The starting design is a 64-residue minibinder that lays two helices against a bacterial DNA repair protein, methylated-DNA--[protein]-cysteine S-methyltransferase.

Target sequence: MKATHRGGGALPTHVTETALGWVGLVMGPRGLRYATLPRPSRAEAEAEAIAAGGSFDIADERLSDAARLIRAYAEGAPVPIESFPVDLPPCTPLQKAVWLALREIPRGEVRSYGWMAARVGRPGAARAIGRIVGSNPLPIWVPCHRVVAADGSLHGYGGGLALKERLLRLEGAPLPATTSLRA

Starting binder sequence: NEVLEVMEIELKEFIRIFKRTLRDLKRSKGNEEKSGIYILALITTVQIKLNIVETMLDELKAEQ

Predicted structure:
Amino acid sequence: MKATHRGGGALPTHVTETALGWVGLVMGPRGLRYATLPRPSRAEAEAEAIAAGGSFDIADERLSDAARLIRAYAEGAPVPIESFPVDLPPCTPLQKAVWLALREIPRGEVRSYGWMAARVGRPGAARAIGRIVGSNPLPIWVPCHRVVAADGSLHGYGGGLALKERLLRLEGAPLPATTSLRA
Amino acid sequence: NEVLEVMEIELKEFIRIFKRTLRDLKRSKGNEEKSGIYILALITTVQIKLNIVETMLDELKAEQ
């Protein structure tokens, strides 16, 4: 008998503190459905997890494993965080292709948005690819921070450019320029 | 059309989450900490959905 949740489709959820901040984790049937970026407070991570369909009233043993993994990652340990099972939400074939291709980018490496567009068979769709990369429901676990602009700029990140730079530094990746310069 | 089918699923999920969170906000009356979390969750739900819809619109445009 599995535990009853309060709303239809509510998912098991946990919030853990890491060296990077508070991370909310929302578990689906096949793996992580949603993960927050590190947030400055527990309340912010809780609110975001709720917004993603999470419920703190439902237990799931896999949450403790996920929490352990993200805490170790945040300490700089070379753990295989991108191998943790994910349960992508309903998404288009293009979204799925992009998010799965992100998991192919090794820790310590970066790729361009142009590379991603070519990788998924959509050269010329760089704007749509960029938005799909940025709409990633599982940042860090699906490493969208490893995609940068062709000129080396970080271009944008949901948690801010400082966080994107910190994640790349944590992974030992080359740091592209963070500032656009004009003569 | 697969993009439109996914969009319908996303909108149904948005409605369900938003209604549940709004209900929880109403039930938290008198508890400022809980109410603050639910207000933030409502705002966050809208922000997430807006990004998803814009991404799907871009995908539809790219199919032209």

Along helix 1, binder E2, V3, V6 and I9 rest on the target's P90 to P93 stretch, while binder R16, I17 and R20 reach the glycine-rich loops around target G8 and G53. On helix 2, binder I37, Y38, L40, A41 and T44 cover the target helix from E44 to A51, and binder I48 meets target Y34. Further along, binder E54 and D58 form salt bridges with target R131, and binder E59 hydrogen-bonds to target T92. Every structure and outcome here is a computed prediction, not a laboratory measurement.

The first mutant, I17R/D58T, scores far below the starting design. Binder I17 originally lies against target A51 and G53, and binder D58 pairs with target R127 and R131. The mutant cannot be placed reliably on the target. Putting a charge on a small nonpolar patch and removing an acid beside arginines could both hurt, but their effects cannot be separated.

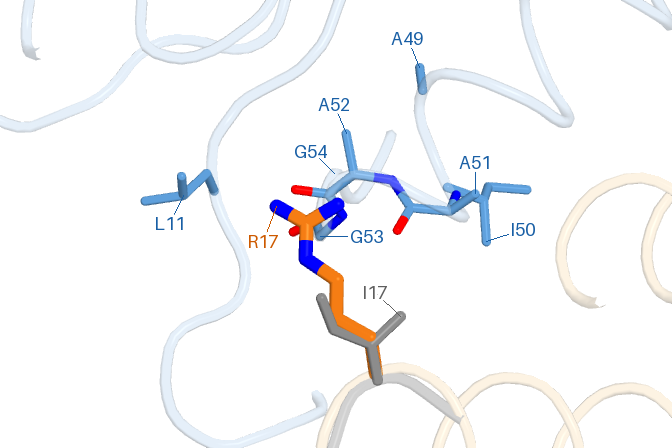
I17R laid onto the earlier pose near target A51 and G53, with the old side chain gray, the new one orange and target residues blue. Throughout, dashed lines are the polar contacts of just the one model drawn; the text follows the consensus of the predictions, so the two can differ.

M56Q scores about level with the starting design. The binder's methionine only grazes target Q95, and glutamine stays similarly loose beside target T92 and Q95. The more polar side chain finds no steady hydrogen bond, and M56 is retained.

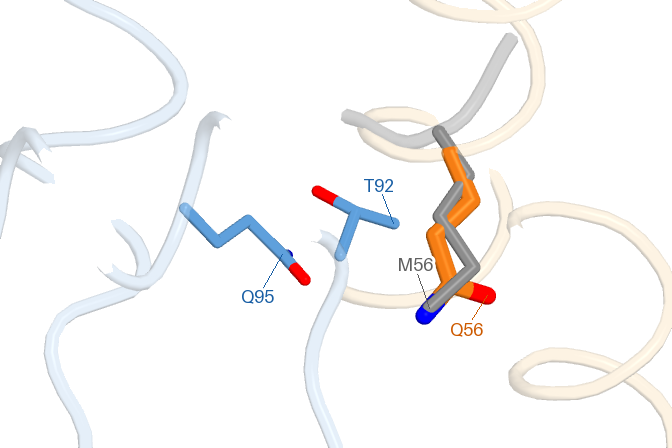
M56Q beside target T92 and Q95.

R16E scores far above the starting design and is carried forward. The binder's arginine lies along target G8 and G9 and hydrogen-bonds to the G8 backbone. Glutamate keeps only the packing against G8, while binder T45 gains contact with target A51. These contacts hardly explain so large a gain. One possibility is that a negative charge suits the surroundings better than a positive one.

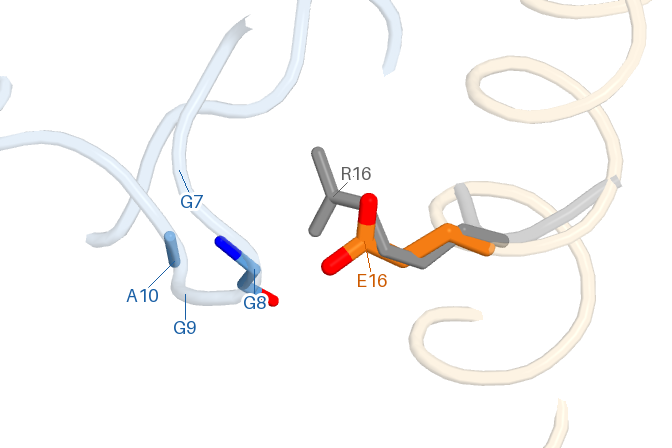
R16E at the target loop from G7 to A10.

With I48Y, the mutant falls far below the best design so far. In the R16E design, binder I48 lightly brushes target Y34, E48 and A51. Tyrosine sits more firmly against Y34, but binder I37 loses contact with target E46. The bulky ring may disturb the seating of helix 2, so a closer local contact need not improve the whole interface.

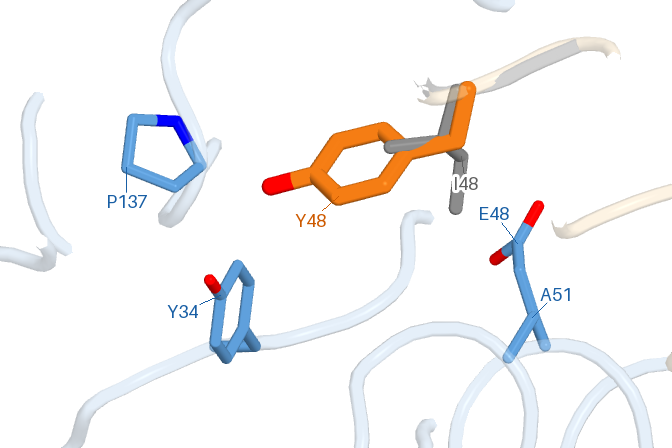
I48Y among target Y34, E48, A51 and P137.

The double mutant E2R/E16A scores far below the best design so far. Binder position 2 rests on target P93 with either side chain, whereas alanine at 16 scarcely reaches target G7 and G8. Binder D58 also loses its packing against target R131. Removal of the recently gained glutamate is a plausible cause, though this pair alone cannot establish it.

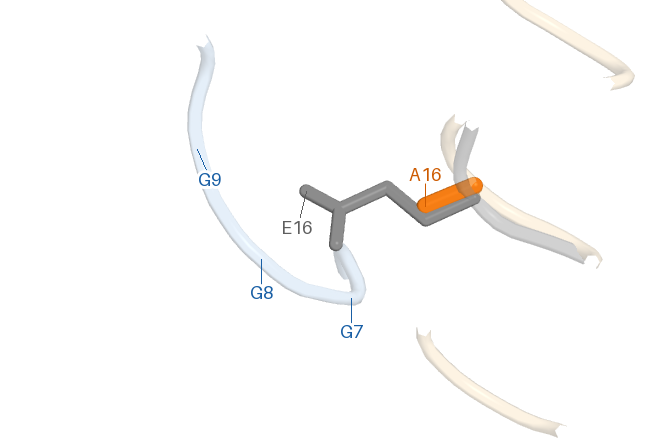
E16A next to target G7, G8 and G9.

E16K lands far below the best design so far. Where the binder's glutamate touches target G8, lysine makes no lasting contact. Arginine and lysine both fare much worse than glutamate here, which suggests that charge matters more than having a long polar side chain. E16 stays.

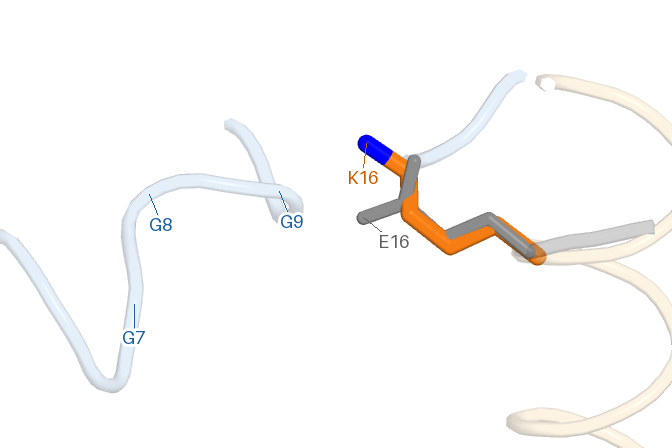
E16K alongside target G7, G8 and G9.

E10N scores above the best design so far and joins R16E. Binder E10 only skims target P90, whereas asparagine hydrogen-bonds to its backbone. An amide can donate a hydrogen bond to a backbone carbonyl, which a charged carboxylate cannot, and this may account for part of the gain. Binder R20 and T45 also acquire hydrogen bonds to the backbones of target G8 and A51, respectively.

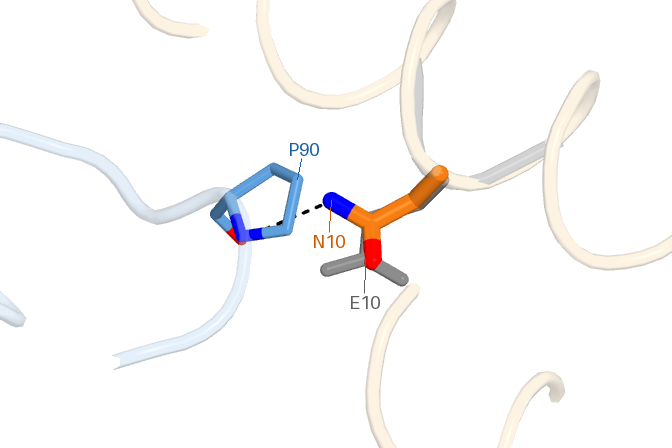
E10N beside target P90.

Made on the E10N/R16E design, I37A scores far below it. The binder's isoleucine covers target E46 and A47, but alanine hardly reaches A47. Binder Y38 also loses target I50, and binder T45 loses its hydrogen bond to target A51. A sizeable nonpolar side chain at position 37 seems to help seat the following turns of helix 2.

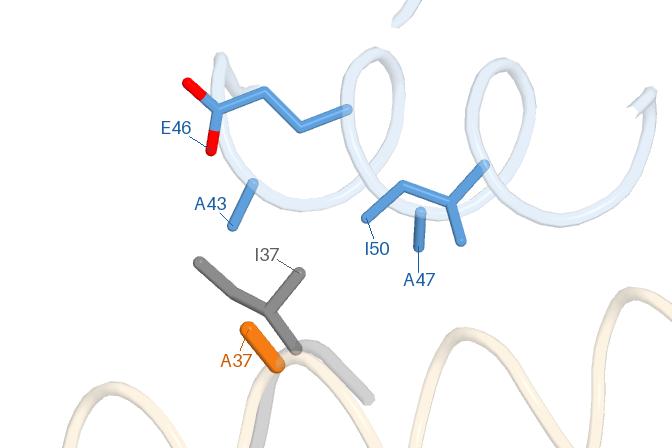
I37A facing target A43, E46, A47 and I50.

On its own, E2R scores about the same as the best design so far and is not kept. Arginine lies on target P93 just as glutamate does, so that contact appears indifferent to charge. This points to E16A as the likelier problem in the earlier pair, although the background now includes E10N. Binder E16 loses its packing on target G8 and binder R20 its hydrogen bond there, without evident cost, so the value of E16 probably goes beyond touching G8.

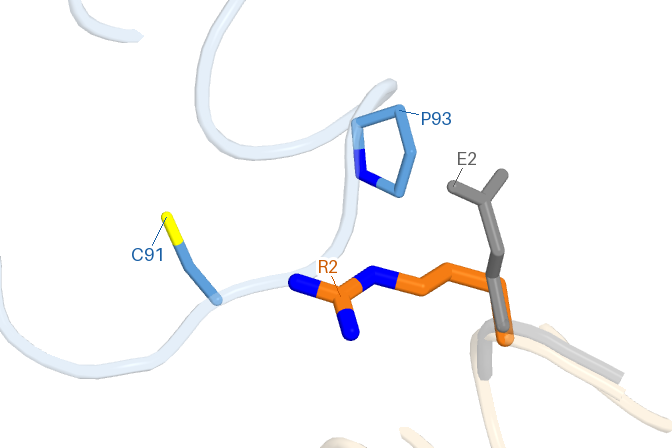
E2R near target C91 and P93.

E13K puts the mutant far below the best design so far. Binder E13 makes only glancing contact with target R33 and P90, yet with lysine there is no dependable pose. Replacing an acid with a base near an arginine may turn attraction into repulsion. Charges can act over distances at which side chains hardly touch.

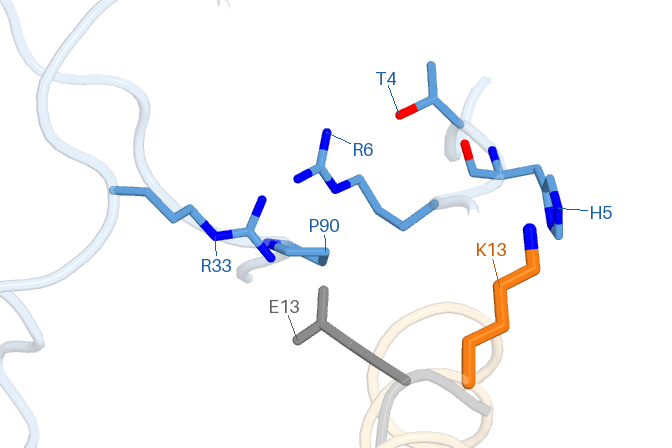
E13K laid onto the earlier pose near target H5, R6, R33 and P90.

E5L leaves the score essentially unchanged, and E5 is retained. Neither glutamate nor leucine at this binder position holds a contact with the target, so the added nonpolar surface has no steady partner. Binder I37 picks up target A43, with no apparent benefit.

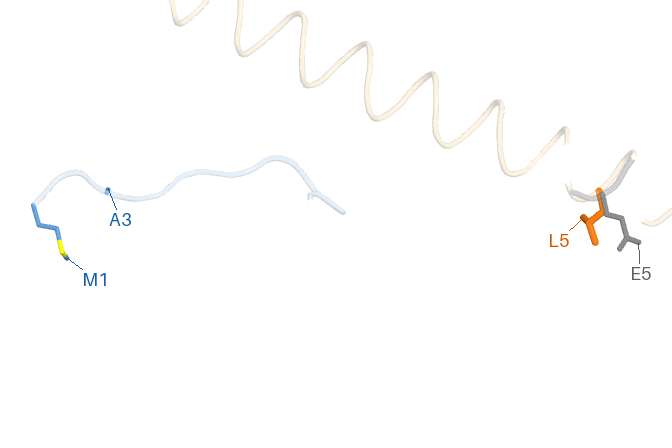
E5L with target M1 and A3.

The pair E5M/I37L scores on a par with the best design so far and is not adopted. Binder position 5 again stays out of contact. Leucine at 37 keeps target E46 and A47 and adds I50, while binder R20 and T45 lose their hydrogen bonds to target G8 and A51. Unlike alanine, leucine appears to supply enough bulk to stand in for isoleucine.

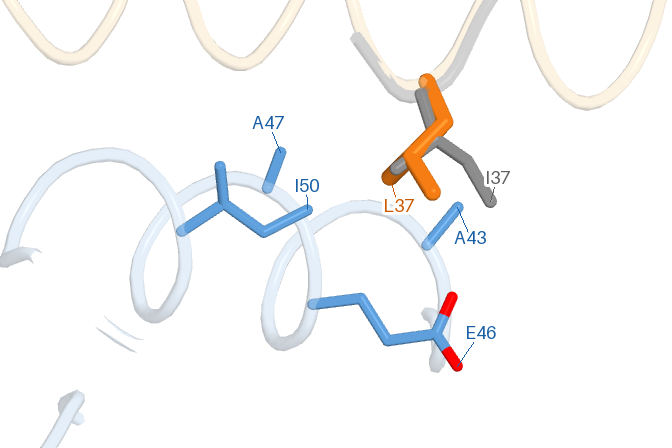
I37L facing target A43, E46, A47 and I50.

V3I scores about even with the best design so far. Both branched side chains lean on target T92, and binder I37 gains contact with target A43. The extra carbon seems to be accommodated without adding anything useful, and valine remains.

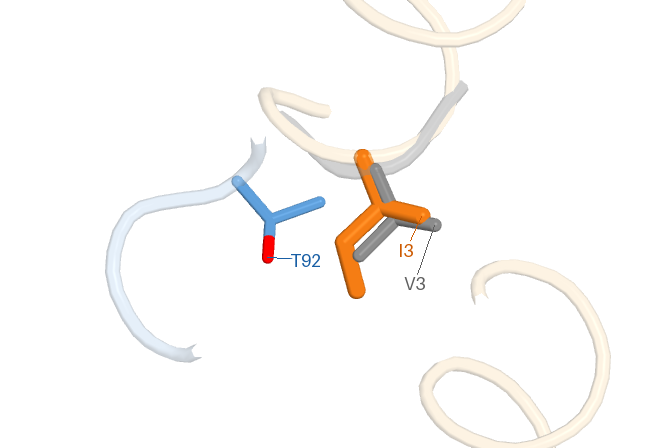
V3I beside target T92.

E5K/L40F comes out far below the best design so far. Binder position 5 still has no steady partner, and phenylalanine at 40 meets target E44 and A47, as leucine does. Binder I37 and M56 even gain packing on target A43 and T92, respectively, so the contacts do not explain the drop. The charge reversal, the larger ring or both could be responsible.

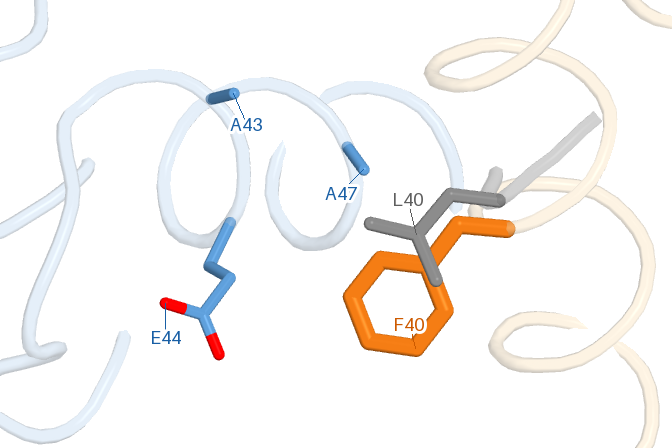
L40F near target A43, E44 and A47.

I9G scores far below the best design so far. The binder's isoleucine sits against target P90, while glycine only just reaches it, and the binder shifts. Binder E16 and R20 lose their interactions with target G8, and binder I17 leaves target G53. New contacts from binder R20 to target G53 and from binder I37 to target A43 and E44 do not compensate. Glycine probably removes a nonpolar anchor and may also loosen helix 1.

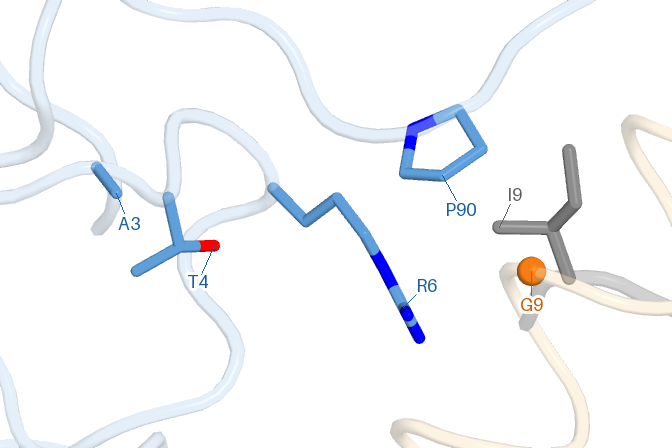
I9G among target A3, T4, R6 and P90.

M56N/K61E scores above the best design so far, and both changes are kept. Asparagine replaces methionine's faint contact with target T92 and Q95 with a hydrogen bond to Q95. Binder E59 also bonds to Q95, although binder N10 loses its bond to target P90. Since glutamine at 56 makes no difference in the starting design, the shorter amide may be better positioned. Binder position 61 has no steady contact before or after, but its charge reversal could act at a distance, so neither change can take the credit alone.

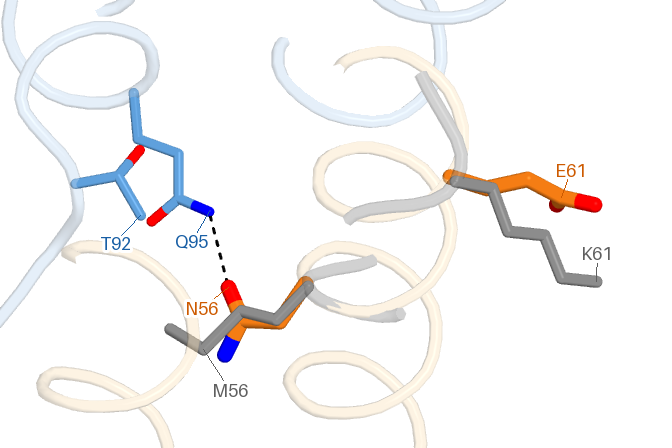
M56N/K61E with target T92 and Q95.

The best design overall is E10N/R16E/M56N/K61E, which scores far above the start and has a confidently predicted interface.

Final binder sequence: NEVLEVMEINLKEFIEIFKRTLRDLKRSKGNEEKSGIYILALITTVQIKLNIVETNLDELEAEQ

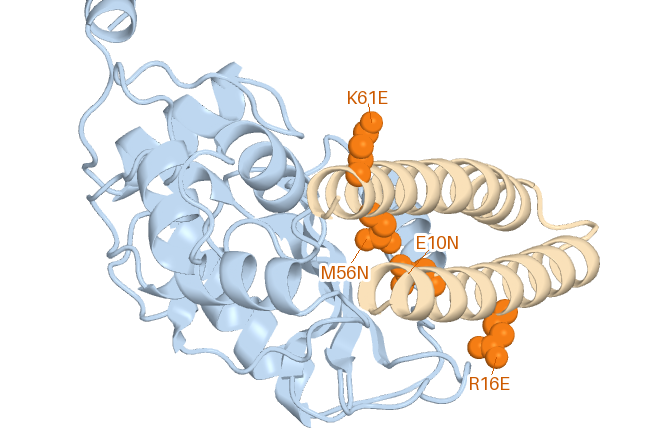
The whole final complex, with the target pale blue, the binder pale orange and the side chains of E10N/R16E/M56N/K61E as orange spheres.

Against this target, the predictions favor a binder with aliphatic anchors on both helices: I9 on target P90, and isoleucine or probably leucine at 37 on target E46 and A47. Binder L40, A41, T44, T45 and I48 extend that packing toward target A51 and Y34, while binder I17 covers target A51 and G53. Acids are favored at binder positions 13 and 16, and binder E54 and D58 keep their salt bridges to target R131. Asparagine is favored at binder position 10, though its hydrogen bond does not persist, and at 56 when accompanied by E61, where it joins binder E59 in bonding to target Q95.

The predictions tolerate E2R, V3I and E5L without rewarding them. They argue against positive charge at binder positions 13 and 16, against cutting back the anchors at 9 and 37, and against tyrosine at 48. I17R/D58T and E5K/L40F are also best avoided, although the evidence applies only to each pair as a whole.